# Reading a nanobody's interface with RuvC

The target is the crossover junction endodeoxyribonuclease RuvC from Streptococcus: MSNLVLSLDISTSGTGWALFKGSDLIQSGVLKHKSKSYFERGRYMASQLGLIQSRALKKYDCYFSTIAVEKNSVMEPNQQSMLKIGIVTGIILGRLIADNVVFINVSTWRKHWKFSYKDRSKKAMK

The starting binder is a nanobody: EVQLVESGGGVVQPGGSLRLSCVASRIPVSNNWMAWYRQTPGNQRDWLATIMLGDQTDYADSVKGRFTVSRDNAKNTVYLQMNSLRPEDTALYYCRDLRYGYWGQGTLVTVSS

Co-folded model of the target and the binder:
């Protein structure tokens, strides 16, 4: 029986997300919020992702095995940006449910959540 | 073994209230999402309400405003407060753990004059 995977591309300004059942992309989108506070934006995104998980669980009668989070490979030494992304990531992941949380490098991760990389399957990249 | 045990079902008049309880064993309700479903004979189980981490809740349209899900982490218990009950709320009510999908045995609610 295939399980659900939620893929996330988290930033302080928005979060791209993609929902998979097995190897099949079911749904994707982008979450944004207009608050000036990155903390408030994080709480909003966490709440909306929670609802996305809840709706998927009731629709498909299965569970989330994995949340896959794109690592933000910040090559520039902007520690403030790294700290804010870390805080937002913590807010989001603290509200979500899965057996595993994995952090994936961009170079090994095909960006399914934005449909700009929609012609690629990511099943083998787990 | 994980066990979910529902209780609090019974017979109530239309417009009445009941509070259902779901006591969990061997899994904490506090680090989990918990949900309530109901089932009438010959039908699939219908989702009613979910309580998520951080106590965020979501409800089916049919019960929104009448039912409230909550939990008491110290008692490892999830509740469903049912108000303004109607005859169509008559069903077997189930608690479910959404991390792994375990079900309770159900508790019967009958709403009749």
């Amino acid at each position: 029986m295939s399980n659900l995977v939620l893929s996330l591309d988290i930033s302080t300004s928005g979060t791209g997300w993609a929902l998979f059942k097995g190897s099949d992309l079911i749904q994707s989108g982008v979450l944004k919020h207009k608050s000036k506070s990155y903390f408030e934006r994080g709480r909003y995104m966490a709440s909306q992702l929670g609802l996305i998980q809840s709706r998927a669980l009731k629709k498909y009668d299965c569970y989330f095995s994995t949340i896959a989070v794109e690592k933000n490979s910040v090559m520039e030494p902007n520690q403030q940006s790294m700290l804010k992304i870390g805080i937002v990531t913590g807010i989001i992941l603290g509200r979500l449910i899965a057996d595993n949380v994995v952090f994936i490098n961009v170079s090994t991760w095909r960006k399914h959540w934005k449909f700009s990389y929609k012609d690629r399957s990511k099943k083998a990249m787990k | 073994e994980v066990q979910l045990v529902e209780s609090g079902g019974g017979v109530v008049q239309p417009g009445g209230s009941l509070r259902l309880s779901c006591v969990a064993s061997r899994i904490p309700v506090s680090n989990n999402w918990m949900a309530w479903y109901r089932q009438t004979p010959g039908n699939q189980r219908d989702w009613l309400a979910t309580i998520m981490l951080g106590d965020q809740t979501d409800y089916a349209d049919s019960v929104k405003g009448r039912f409230t899900v909550s939990r008491d982490n110290a008692k490892n218990t999830v509740y469903l407060q049912m108000n303004s009950l109607r005859p169509e709320d008559t069903a077997l009510y189930y608690c479910r753990d959404l991390r792994y999908g375990y079900w309770g045995q159900g508790t019967l609610v009958t709403v009749s004059s």

The site spans target helix residues from S47 to K58, plus G94, R95 and nearby loops that include D61 and I97. The binder's W33, in CDR1, initially lies across target G50, Q53, S54, L57 and I97, with CDR2 and CDR3 adding contacts around it. Numbering runs sequentially along each chain, not by an antibody scheme.

All structures and binding changes here come from computed predictions, not measurements. Each candidate is built from and compared with the baseline, the best design so far.

## N to T at position 31, W to Y at position 33

What happens when CDR1 takes threonine at 31 and tyrosine at 33? Predicted affinity rises sharply, and both substitutions enter the baseline.

Y33 keeps tryptophan's packing against target Q53, S54 and I97, and adds hydrogen bonds to target Q53 and the R95 backbone, as its hydroxyl allows. T31 only grazes target I97, where N31 had no stable contact. Elsewhere, binder T50 gains a hydrogen bond to target S54, and binder M52 meets target L51. The credit belongs to the pair.

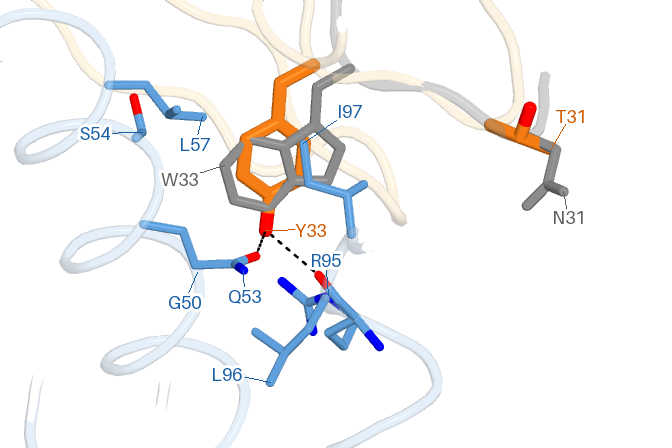
W to Y at 33 and N to T at 31 near target Q53, R95 and I97, with old side chains gray, new ones orange and target residues blue. In every panel, a dashed line is a polar contact in that particular model; only those that persist from model to model count as bonds in the text.

## Y to F at position 33, Q to T at position 56

How does phenylalanine at 33 fare alongside threonine at 56, in CDR2? The candidate ranks worse.

F33 still packs but, lacking the hydroxyl, makes neither hydrogen bond. The shorter T56 keeps glutamine's bond to target R95 and loses its contacts with target S47. Either loss could matter.

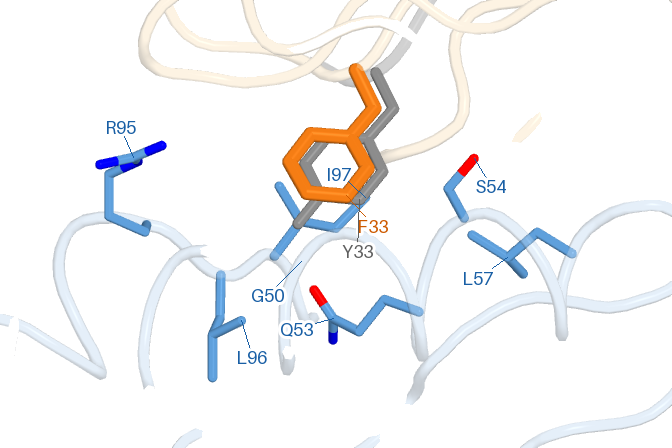
Y to F at 33 near target Q53, S54 and I97.

## Y to S at position 33, L to Q at position 53

What about serine at 33 with glutamine at 53, in CDR2? The predicted effect is strongly negative.

In the baseline, binder Y33 and L53 both contact target R95 and I97. This candidate has no reliable bound arrangement, so lost hydrophobic packing is only a plausible explanation.

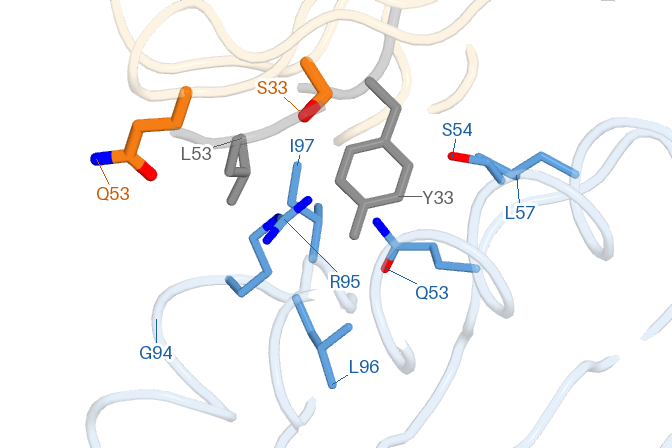
Y to S at 33 and L to Q at 53 near target R95 and I97.

## L to Q at position 53

What does that glutamine do alone? The modelled interaction gets weaker.

Binder Q53 keeps the backbone hydrogen bond to target R95 and adds a bond to the target's L96 backbone, but loses leucine's packing against target R95 and I97. Nonpolar contact seems worth more here. The steeper fall in the previous candidate suggests that serine at 33 adds its own harm.

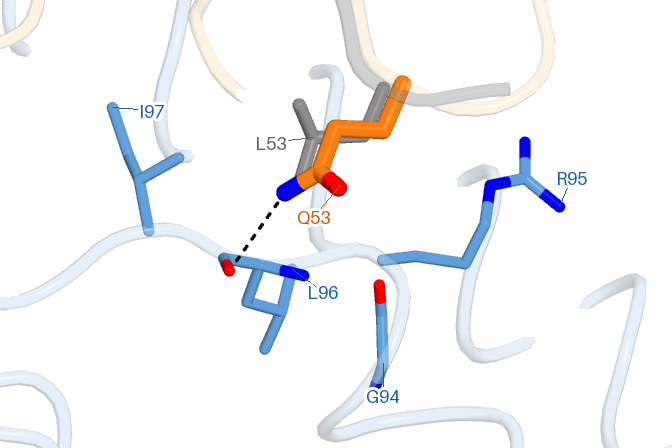
L to Q at 53 near target R95, L96 and I97.

## P to I at position 28, Y to W at position 33

What if tryptophan returns at 33, with isoleucine at 28? Predicted affinity falls steeply.

P28 has no lasting target contact, and the candidate cannot be placed with confidence. Proline may help shape CDR1, but its replacement cannot be separated from the loss of tyrosine.

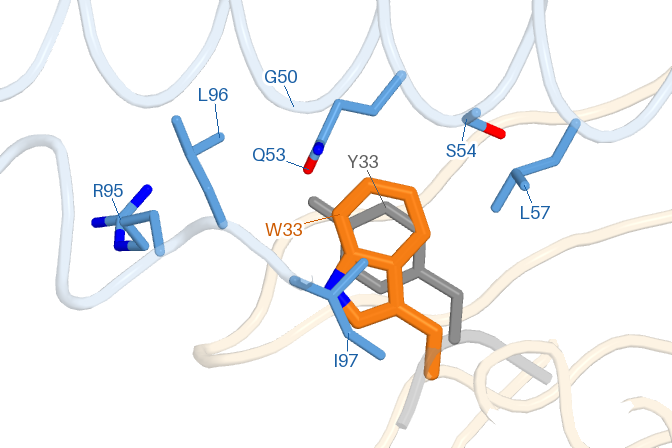
Y to W at 33 near target Q53, S54 and I97.

## Y to M at position 33

How does methionine compare with tyrosine at 33? It is predicted to be harmless, ranking about level, and the baseline keeps Y33.

M33 rests against target G50, Q53, S54 and I97 without either hydrogen bond. Apparently a flexible hydrophobic chain can fill this space, so neither ring nor hydroxyl is indispensable.

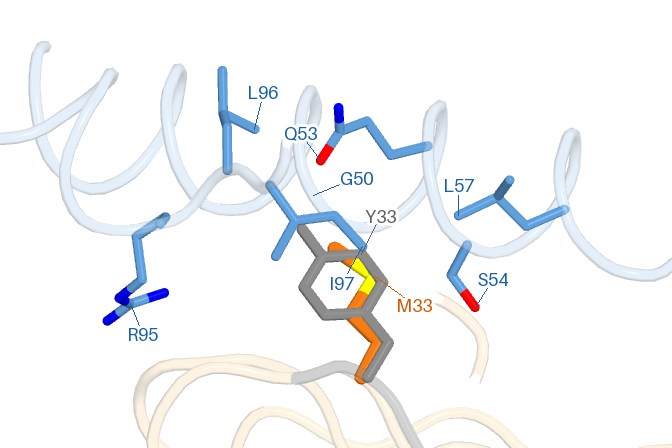
Y to M at 33 near target G50, Q53, S54 and I97.

## Y to H at position 33, G to A at position 54

What follows from histidine at 33 and alanine at 54, in CDR2? The candidate ranks far worse.

H33 retains a hydrogen bond to target Q53 but packs only against target I97. A54 presses on target R95, which glycine merely brushed, and binder L53 loses its backbone bond to that residue. Binder R96 gains a bond to the target's C62 backbone. Thinner packing or a shifted CDR2 could be responsible.

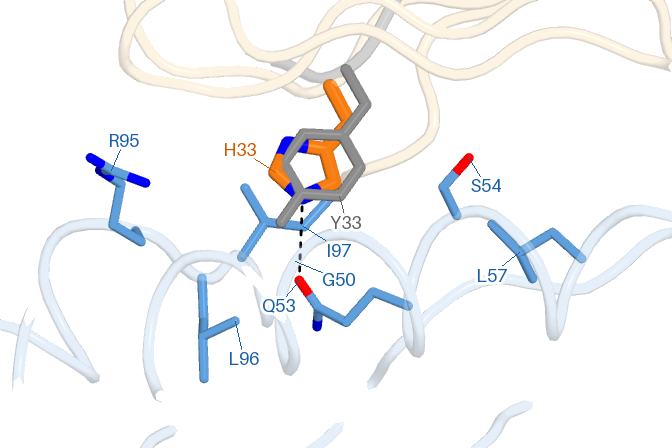
Y to H at 33 near target Q53, R95 and I97.

## T to L at position 31

Does leucine at 31 make a difference? Predicted affinity is about unchanged, and T31 stays.

Both side chains only skim target I97, suggesting that this position lies at the interface's margin.

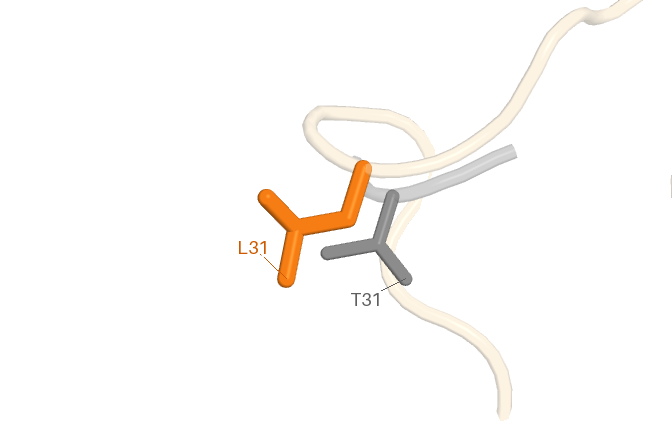
T to L at 31, with no target residue near enough to draw.

## L to Y at position 98

What does tyrosine do at 98, in CDR3? It is predicted to be helpful and joins the baseline.

Leucine touched target L57, while tyrosine reaches both L57 and K58. Its broad ring probably suits the nonpolar stretch of the lysine side chain. Binder Y33 also gains packing against target L57, although binder T50 loses its hydrogen bond to target S54.

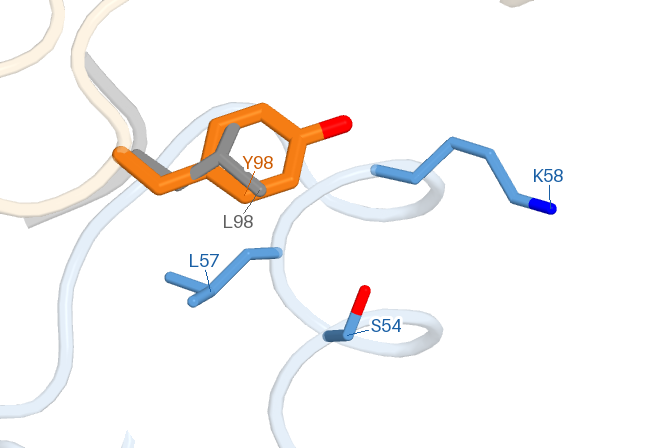
L to Y at 98 near target L57 and K58.

## D to L at position 58, Y to D at position 98

How does the binder respond to leucine at 58, in CDR2, and aspartate at 98? The modelled interaction gets much weaker.

No dependable pose emerges. The substitutions remove binder D58, which forms a salt bridge with target R55, and put a charge where Y98 meets hydrophobic target L57. Either could be costly.

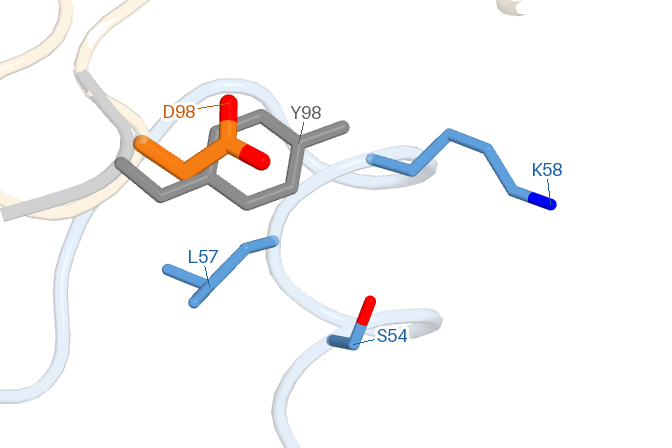
Y to D at 98, overlaid on the baseline pose, near target L57 and K58.

## Y to T at position 33, Y to W at position 98

What if 33 shrinks to threonine while 98 grows to tryptophan? The pair is predicted to be very harmful.

Both tyrosines covering target L57 are replaced, and the new placement is too uncertain to interpret. Tryptophan's own effect remains unknown.

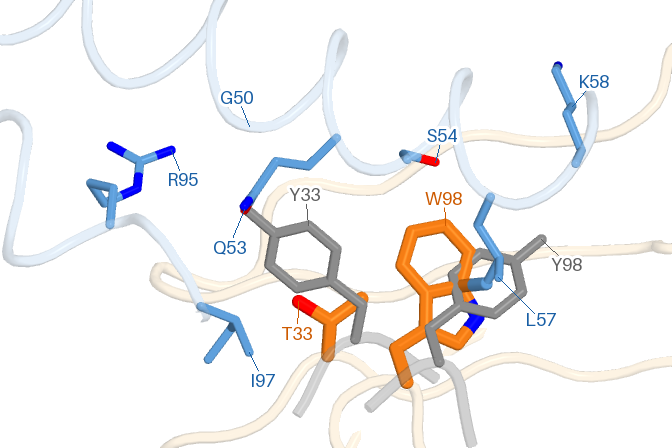
Y to W at 98 and Y to T at 33 near target Q53, L57 and K58.

## Y to A at position 98

Where does alanine at 98 leave the design? It ranks far worse.

Binder A98 still touches target L57 but misses K58, and binder Y33 loses its packing against target S54 and L57. A new backbone hydrogen bond to target F64 and renewed contact between binder T50 and target S54 do not compensate. Bulk at 98 may support the neighboring packing.

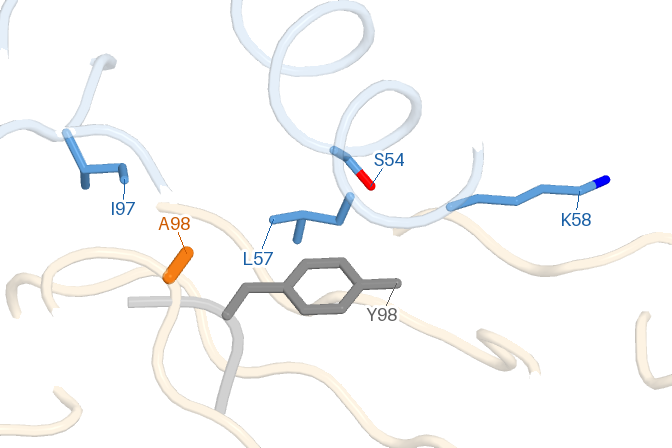
Y to A at 98 near target S54, L57 and K58.

## Y to G at position 33

And glycine at 33? Predicted affinity drops sharply.

Glycine has no side chain to replace tyrosine's packing or hydrogen bonds, and no trustworthy pose results. Set beside methionine, this suggests that filling the space between target Q53 and I97 matters, though added loop flexibility could contribute.

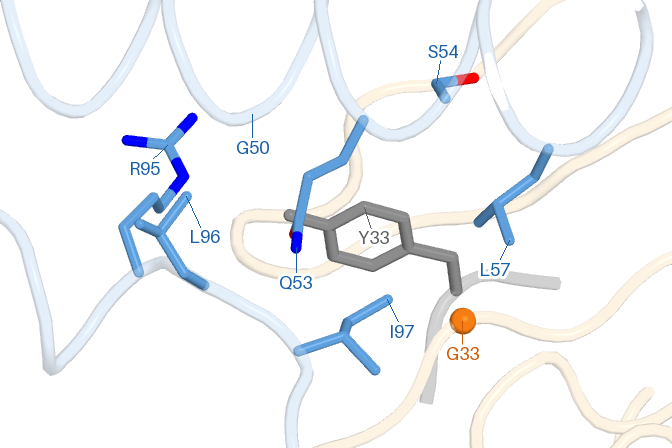
Y to G at 33 near target Q53, L57 and I97.

## Y to T at position 33, L to S at position 53

What do threonine at 33 and serine at 53 do together? Their predicted effect is heavily negative.

Small polar groups replace two larger side chains that rest on target I97. That probably uncovers hydrophobic surface, but the candidate's contacts cannot be reliably assigned.

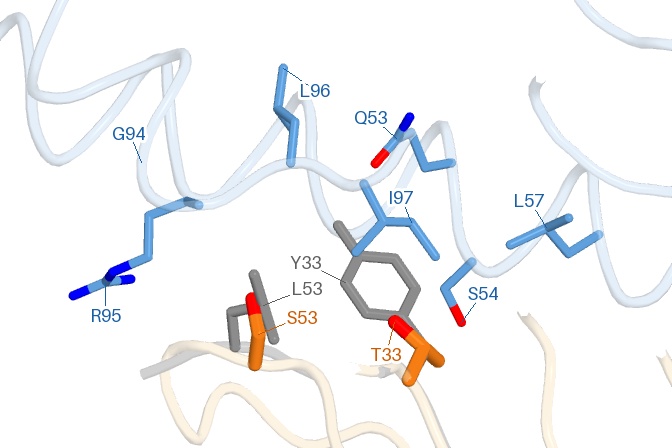
Y to T at 33 and L to S at 53, overlaid on the baseline pose, near target R95 and I97.

## T to N at position 31, Y to A at position 98

What if asparagine returns at 31 alongside alanine at 98? The modelled interaction is far weaker.

N31, like threonine, just brushes target I97. Alanine again misses target K58, while binder L53 gains contact with target L96. Since alanine alone causes a large fall, this says little about asparagine.

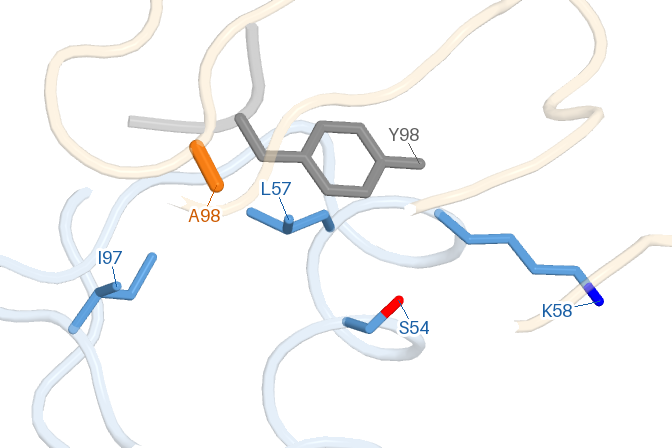
Y to A at 98 near target L57, K58 and I97.

## Y to Q at position 98

How does glutamine serve at 98? The candidate ranks worse.

Q98 keeps contact with target L57 but not K58. The decline is smaller than with alanine, perhaps because a longer side chain fills more of the ring's space.

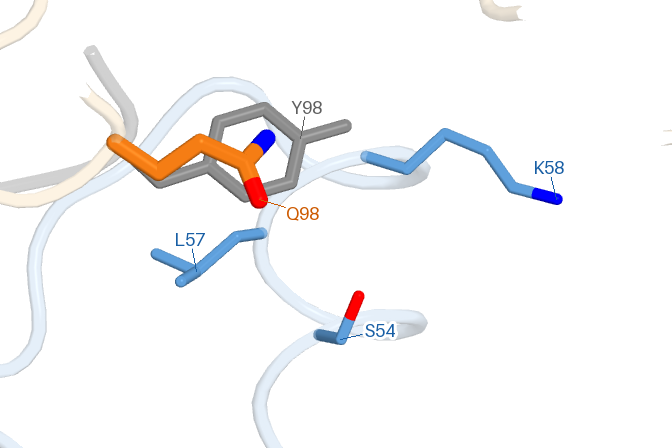
Y to Q at 98 near target L57 and K58.

## R to V at position 96

What comes of valine at 96, in CDR3? Predicted affinity falls.

Binder R96 forms a salt bridge with target D61, whereas short, uncharged valine makes no persistent contact. Losing the charge pair is the likely cause.

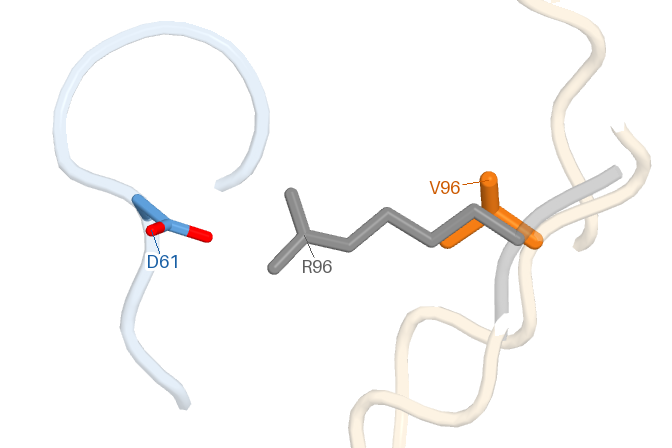
R to V at 96 near target D61.

## What this target wants from a binder

The best design ranks far above the start and carries N to T at position 31, W to Y at position 33 and L to Y at position 98.

Its sequence is: EVQLVESGGGVVQPGGSLRLSCVASRIPVSTNYMAWYRQTPGNQRDWLATIMLGDQTDYADSVKGRFTVSRDNAKNTVYLQMNSLRPEDTALYYCRDYRYGYWGQGTLVTVSS

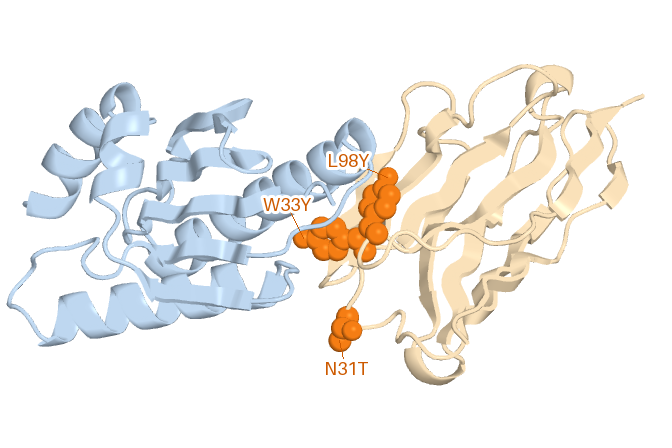
The whole complex, with the target pale blue, the binder pale orange and side chains that differ from the start as orange spheres.

The predictions favor substantial packing side chains at binder positions 33 and 98. Tyrosine at 33 spans target Q53, S54, L57 and I97, and methionine does about as well where tested. Tyrosine at 98 covers target L57 and K58. At binder position 53, leucine is preferred to glutamine against target R95 and I97, while position 31 accepts threonine or leucine.

Around this core, the predictions favor keeping binder R96 opposite target D61. The confidently modelled interface also has salt bridges from binder D58 to target R55 and from binder R99 to target D99. Binder Q56 hydrogen-bonds to target S47, and binder W47 and M52 add packing, though none of these five is tested alone.

The predictions argue against glycine at 33, and probably serine too, against alanine or glutamine at 98, and against giving up hydrophobic packing just to gain a hydrogen bond.